# Designing a minibinder against an SCP2 domain

The target is an SCP2 domain-containing protein from Alphaproteobacteria.

Target sequence: MKFIKNIKKSVNSKTELVNKGKWVTLKFVLGVNEKDFIFTINSGKIVSIEKRKVDTDTGLFKISASLNSWQKHWLHMPPRDFHDLFAMLSKKIVKIEGNILPLMQNLQYFKDIIASIRNDKVND

The binder is a 70-residue minibinder.

Starting sequence: DLKEEVIRLFKEAIKLIKEIEEDSFFFSGNIEEQLKKLKKQFKKNNKSKKQKKSMKEFLKYFIDFLRENQ

Folding the sequences together gives this model.
């Protein structure tokens, strides 16, 4: 999934977004269908996004959904229930696992980095 | 008061968690203990208005999720 790796470029180019996560230094997992991508974050900057190769390579929490669901979330105008990460949770479109403490402490940052590649074509 | 409202939402979420299947694979680990710890930390620490609003919004969605699993 090449567009998953584009999240790194999108987030790191947005100074305000990086600053919003300035206290965030951790790894988390983004699941897309059966594939897991490990995000390494240092002070709000995404250091790397790597496809998970072994089960012991992990993060503090995992956020997962189908590719189709993520594609709806990344539309410029997401459909109802796909517009907000936690709305997706409440409708069981997204699964969240693990230690959710850092996620709850930095809710807006994580919502914004995941949505960072939302289609901007209309606004350019 | 926004702080008191968030604390009330934590209590509601914890109550609902106790009534749900032990083996929810949506939240590996002990989610009840995680929420209790977060509530304690929230009560002890001075949170900004923005942090309080974000937590309120999340807890409302989380409670909706929990109620749909009843």

The site combines a helical, largely hydrophobic surface (target Phe86, Leu89, Ile100, Leu101, Met104 and Leu107) with a strand running from target Lys95 to Glu97. All structures and binding changes here are computational predictions, not observations.

Each step makes substitutions in the template, the best design so far, and is compared with it. Substitutions carry forward only when the variant becomes the template.

## Around target Met104 and Leu107

Step 1. Binder Ser54, in helix 3, grazes target Leu107. With tyrosine in place of Ser54, does the binder gain or lose affinity?

Result: It loses predicted affinity. No reliable binding arrangement emerges, perhaps because the ring needs more room than this spot offers.

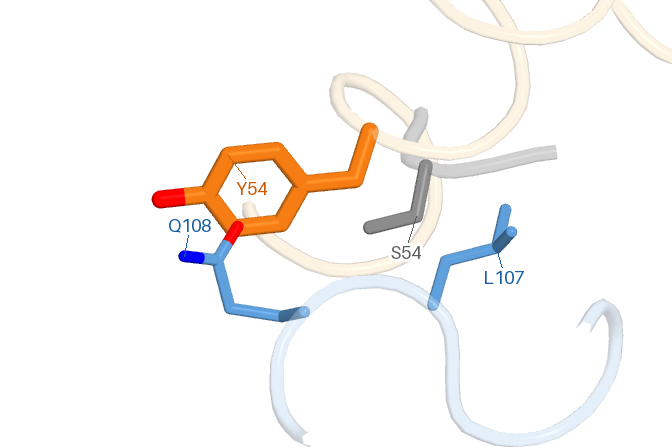
Tyrosine in place of Ser54 is shown with target Leu107 and Gln108, with the old side chain gray, the new one orange and target residues blue. Only one of the repeated predictions is pictured each time, with dashes for its possible hydrogen bonds; the discussion ignores those that don't recur across predictions.

Step 2. Binder Phe27, in the loop, rests on target Ile96. In helix 2, Gln34 hydrogen-bonds to the backbone of target Gly98 and Ile100, and Leu35 meets target Met104. Binder Glu57, in helix 3, pairs with target Lys111 but lies near the like-charged target Asp84. Is binding favoured by valine in place of both Phe27 and Leu35, alanine in place of Gln34 and arginine in place of Glu57?

Result: It is strongly disfavoured in the model, which cannot place the binder confidently. Lost packing, lost hydrogen bonds and the charge reversal could all contribute.

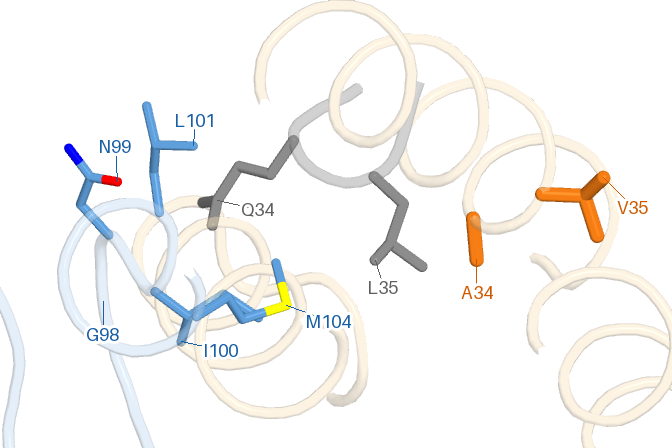
Alanine in place of Gln34 and valine in place of Leu35 are overlaid on the earlier pose, beside target Gly98 to Leu101 and Met104.

Step 3. Binder Leu38, in helix 2, lies against target Leu101 and Met104, while Lys50, in helix 3, has no steady contact. What should isoleucine in place of Leu38 and arginine in place of Lys50 do to binding?

Result: Probably strengthen it greatly, the model predicts, and this variant becomes the template. Ile38 keeps the same partners, and Arg50 brushes target Trp23. The binder shifts: its Phe10 reaches target Met104, and its Ser54 hydrogen-bonds to the backbone of target Met104 and Gln105. This reseating may explain the gain, though neither substitution can be credited alone.

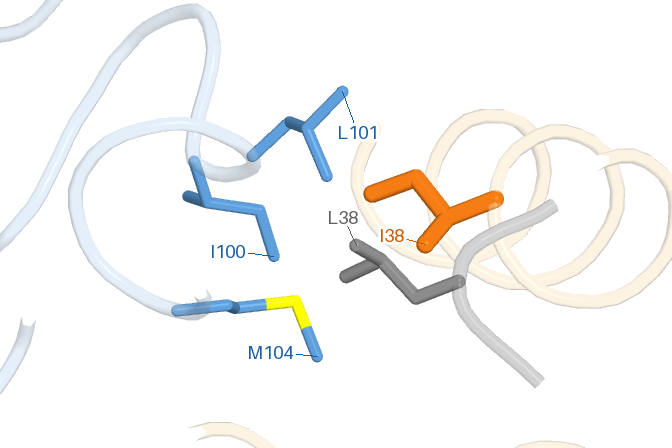
Isoleucine in place of Leu38 is shown with target Ile100, Leu101 and Met104.

## Around target Leu89 and Lys92

Step 4. Binder Phe65, in helix 3, now leans on target Ser90. Would valine in place of Phe65 improve on the template?

Result: Yes, a large predicted improvement, giving a new template. Val65 contacts target Phe86, Leu89 and Ser90, and binder Arg50 gains a hydrogen bond to the backbone of target Gln105. The compact side chain probably lets helix 3 settle more snugly.

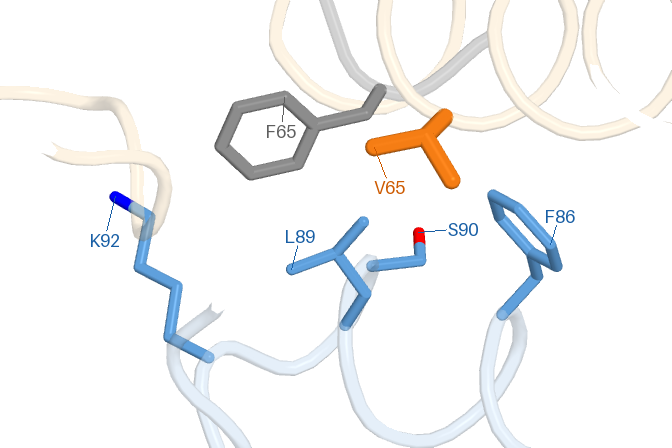
Valine in place of Phe65 is shown with target Phe86, Leu89, Ser90 and Lys92.

Step 5. Binder Phe25, in the loop, now lacks a steady target contact. Does isoleucine in place of Phe25 make a stronger binder or a weaker one?

Result: Neither; predicted binding is about equivalent. Ile25 only skims target Lys92, apparently too lightly to matter.

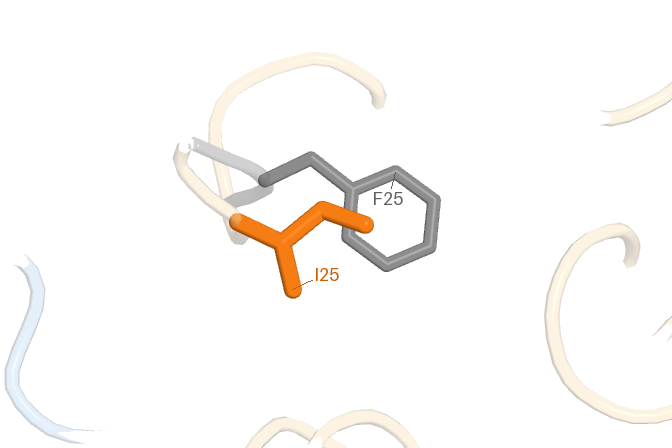
Isoleucine in place of Phe25 is shown, with no target residue near enough to draw.

Step 6. In the binder's loop, Ser24 grazes target Lys92, and Phe27 sits against target Leu89, Ile96 and Ile100. With threonine in place of Ser24 and leucine in place of Phe27, is affinity gained or lost?

Result: Neither; computed affinity is about unchanged. Leu27 keeps only target Leu89, and binder Leu35 leaves target Met104. Possibly in compensation, the Thr24 backbone hydrogen-bonds to target Lys92, and binder Phe25 and Phe62 reach target Leu89.

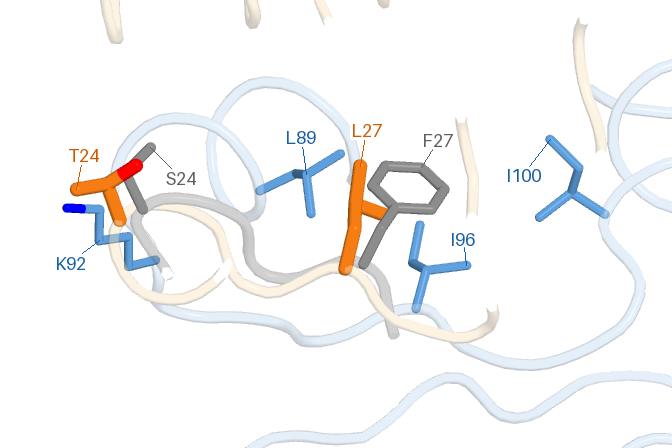
Leucine in place of Phe27 and threonine in place of Ser24 are shown with target Leu89, Lys92, Ile96 and Ile100.

## The binder's helices 2 and 3

Step 7. Binder Glu33, in helix 2, makes no lasting target contact. Does alanine in place of Glu33 favour or disfavour binding?

Result: It does neither in the model. Ala33 also stays clear of the target, and a new contact between binder Gln51 and target Gln105 brings no evident benefit.

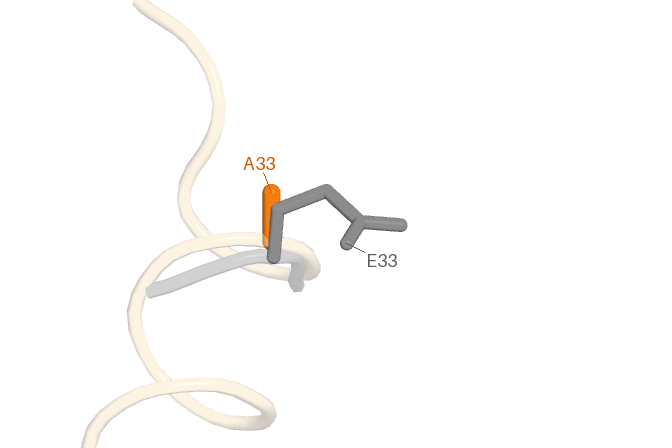
Alanine in place of Glu33 is shown, with no target residue close enough to appear.

Step 8. Binder Ile38 contacts target Ile100, Leu101 and Met104. In helix 3, Glu57 brushes target Leu107, Tyr61 meets target Phe86, and Phe58 nestles among target Phe86, Ile100, Leu103, Met104 and Leu107. What would you expect from methionine in place of Ile38, arginine in place of Glu57, tyrosine in place of Phe58 and phenylalanine in place of Tyr61?

Result: Much weaker predicted binding, without a dependable pose. Burying a hydroxyl at position 58 among hydrophobic residues is one plausible cost, but it is not tested alone.

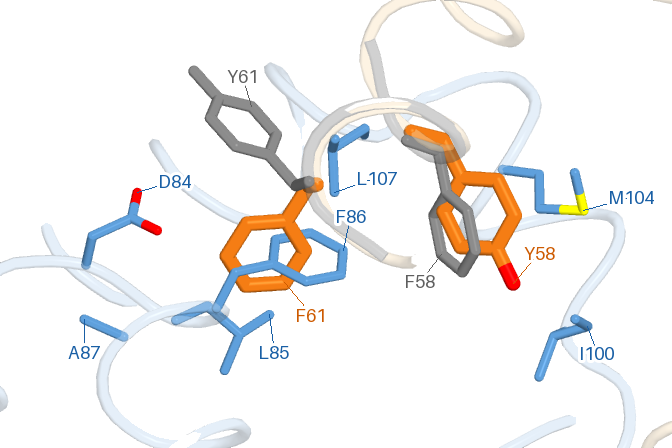
Tyrosine in place of Phe58 and phenylalanine in place of Tyr61 are overlaid on the earlier pose, beside target Asp84 to Ala87, Ile100, Met104 and Leu107.

## The binder's loop

Step 9. Binder Ser24 lightly contacts target Lys92. Would valine in place of Ser24 improve on the template?

Result: No, it is a lateral change in the prediction. Val24 has no steady partner, suggesting that the original contact matters little.

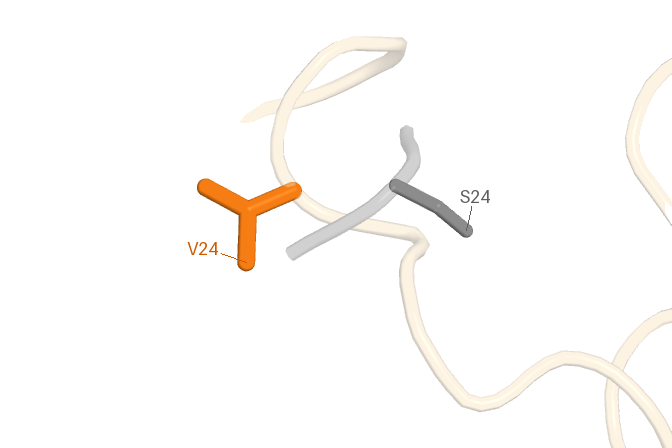
Valine in place of Ser24 is shown with the old binder overlaid on the new pose and no target residue near enough to draw.

Step 10. Binder Phe27 spans target Leu89, Ile96 and Ile100. Does leucine in place of Phe27, on its own, make a stronger or weaker binder?

Result: Neither; modelled binding is comparable. Leu27 retains only target Leu89, while binder Phe26 loses target Lys95 and binder Leu35 loses target Met104. The contacts do not explain why these losses cost so little.

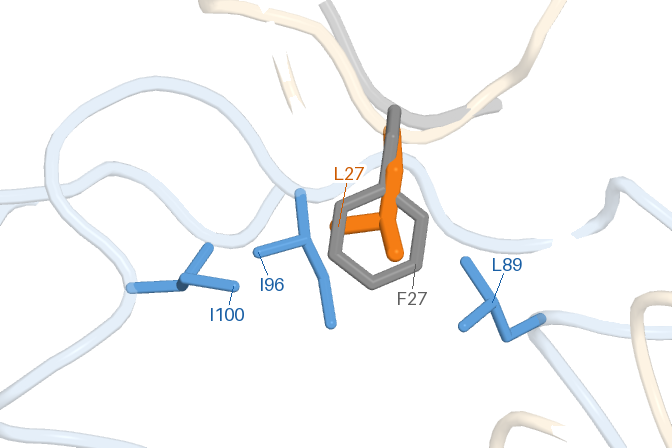
Leucine in place of Phe27 is shown with target Leu89, Ile96 and Ile100.

Step 11. Binder Phe26 lies along target Lys92, Val94 and Lys95 and makes a backbone hydrogen bond with target Ile96. Binder Ile31, in helix 2, rests on target Ile100. With glutamate in place of both Phe26 and Ile31, does affinity rise or fall?

Result: Predicted affinity falls sharply, and the binder's placement becomes uncertain. A charge against hydrophobic target Ile100 may be costly, though either substitution could be responsible.

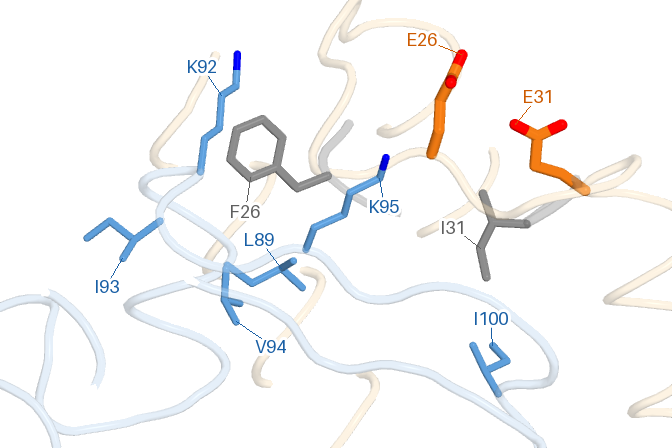
Glutamates in place of Phe26 and Ile31 are overlaid on the earlier pose, beside target Leu89, Lys92 to Lys95 and Ile100.

## The binder's helix 1

Step 12. Binder Phe10 presses against target Met104. Does glutamine in place of Phe10 favour or disfavour binding?

Result: It strongly disfavours predicted binding, leaving no trustworthy pose. A polar amide probably suits methionine poorly, and losing the ring may also loosen the binder's own core.

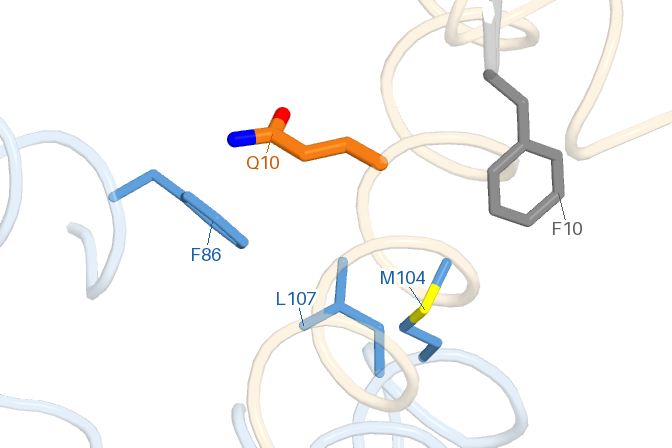
Glutamine in place of Phe10 is overlaid on the earlier pose, beside target Phe86, Met104 and Leu107.

## Where loop and helices meet the target

Step 13. Binder Phe25 has no steady partner, while Phe26 contacts target Lys92, Val94, Lys95 and the Ile96 backbone. In helix 3, Tyr61 rests on target Phe86, which binder Phe62 only brushes. What should isoleucine in place of Phe25, glycine in place of Phe26, asparagine in place of Tyr61 and leucine in place of Phe62 do to binding?

Result: Probably strengthen it, by prediction, and the variant becomes the template. Gly26 forms backbone hydrogen bonds with target Leu89 and Ile96, and Ile25 skims target Leu89, Ser90 and Lys92. Asn61 and Leu62 keep their predecessors' contacts.

Elsewhere, binder Asp23, Gln34 and Glu57 gain contacts with target Lys92, Ile100 and Leu107 respectively, while binder Leu35 leaves target Met104 and Val65 leaves target Leu89. Glycine's flexibility may help the backbones pair, but its contribution is not isolated.

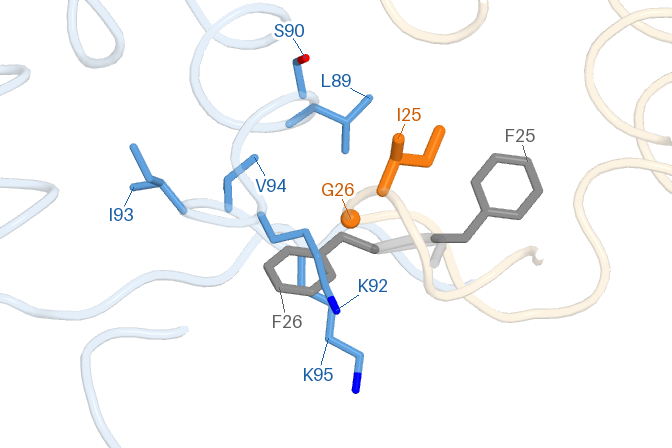
Glycine in place of Phe26 and isoleucine in place of Phe25 are shown with target Leu89, Ser90 and Lys92 to Lys95.

Step 14. In the loop, binder Asp23 hydrogen-bonds through its backbone to target Lys92, and Ile25 grazes target Leu89, Ser90 and Lys92. In helix 3, Met55 contacts target Met104 and Gln105, with a backbone bond to the former, and Asn69 hydrogen-bonds to target Ser90. Would glutamate in place of both Asp23 and Met55, arginine in place of Ile25 and leucine in place of Asn69 be an improvement?

Result: No, a major predicted setback, with no convincing pose. Possible causes include a charge beside target Met104, repulsion from target Lys92 and a lost hydrogen bond.

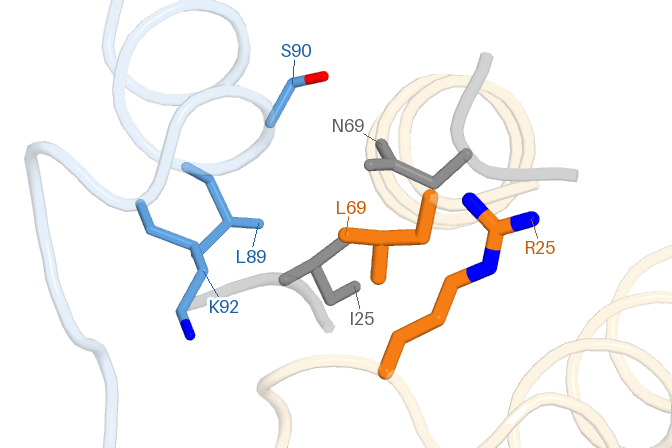
Leucine in place of Asn69 and arginine in place of Ile25 are overlaid on the earlier pose, beside target Leu89, Ser90 and Lys92.

Step 15. Along binder helix 3, Arg50 lies on target Trp23 and hydrogen-bonds to target Asn106. Leu59 meets target Met104, Leu62 brushes target Phe86, and Asn69 bonds to target Ser90. Is the binder stronger or weaker with asparagine in place of Arg50, lysine in place of Leu59, glutamine in place of Leu62 and serine in place of Asn69?

Result: Far weaker in the model, which finds no secure placement. The hydrophobic face becomes more polar, and the shorter residues at 50 and 69 may miss their partners.

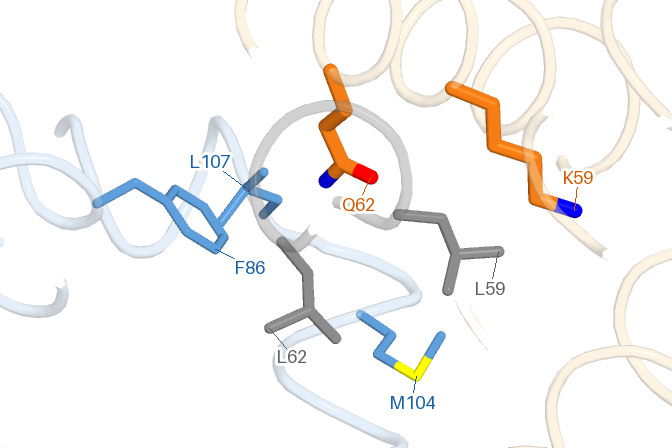
Glutamine in place of Leu62 and lysine in place of Leu59 are overlaid on the earlier pose, beside target Phe86, Met104 and Leu107.

Step 16. Binder Gly26 pairs with the backbone of target Leu89 and Ile96, and Gln34 with that of target Gly98 and Ile100. Binder Ile38 contacts target Ile100, Leu101 and Met104, and Leu62 grazes target Phe86. With methionine in place of both Gly26 and Gln34, leucine in place of Ile38 and valine in place of Leu62, is affinity gained or lost?

Result: Much predicted affinity is lost, and the pose is unresolved. Methionine cannot reproduce glutamine's hydrogen bonds and might crowd the loop, but the causes cannot be separated.

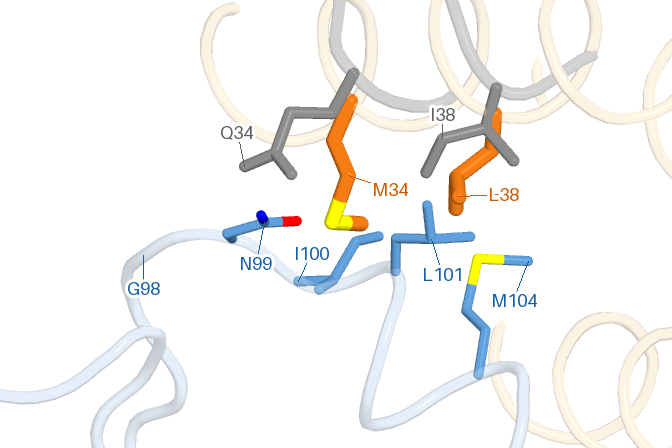
Methionine in place of Gln34 and leucine in place of Ile38 are overlaid on the earlier pose, beside target Gly98 to Leu101 and Met104.

## What this target wants from a binder

The best design comes from step 13 and carries the substitutions of steps 3, 4 and 13. It is predicted to bind far better than the start, with a confidently modelled interface.

Final sequence: DLKEEVIRLFKEAIKLIKEIEEDSIGFSGNIEEQLKKIKKQFKKNNKSKRQKKSMKEFLKNLIDVLRENQ

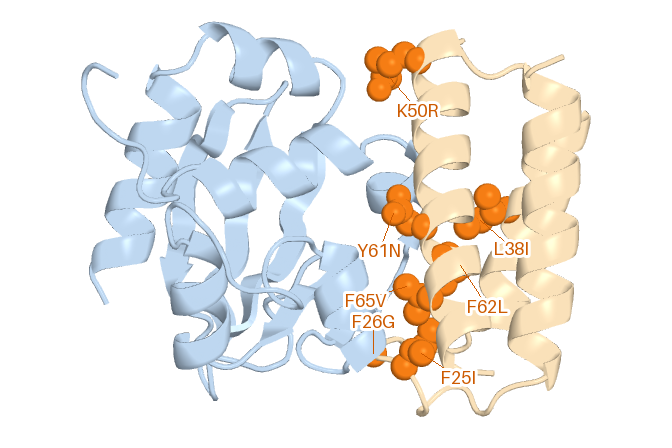
The final complex shows the target in pale blue and the binder in pale orange, with side chains that differ from the start as orange spheres.

The predictions favour hydrophobic cover over the target's helices. Binder Phe10, Ile38, Met55, Phe58 and Leu59 surround target Met104, while Phe27 and Ile31 cover target Ile100. Position 27 also accepts leucine, and compact valine suits position 65 better than phenylalanine.

Around this centre, the favoured design relies on hydrogen bonds. Binder Gly26 and Ser28 pair with the backbone of target Ile96, Gln34 with that of target Gly98 and Ile100, and the small Ser54 with that of target Met104 to Leu107. Binder Arg50 reaches target Trp23 and Asn106, and binder Glu68 and Asn69 bond to target Ser90. Binder positions 24, 25 and 33 tolerate the single substitutions tried.

The predictions argue against tyrosine at binder position 54 and glutamine at position 10. Less certainly, because these were changed only in groups, they discourage polar or charged groups at 31, 55, 58 and 59, arginine at 57, and removing the hydrogen-bonding side chains at 34 and 69.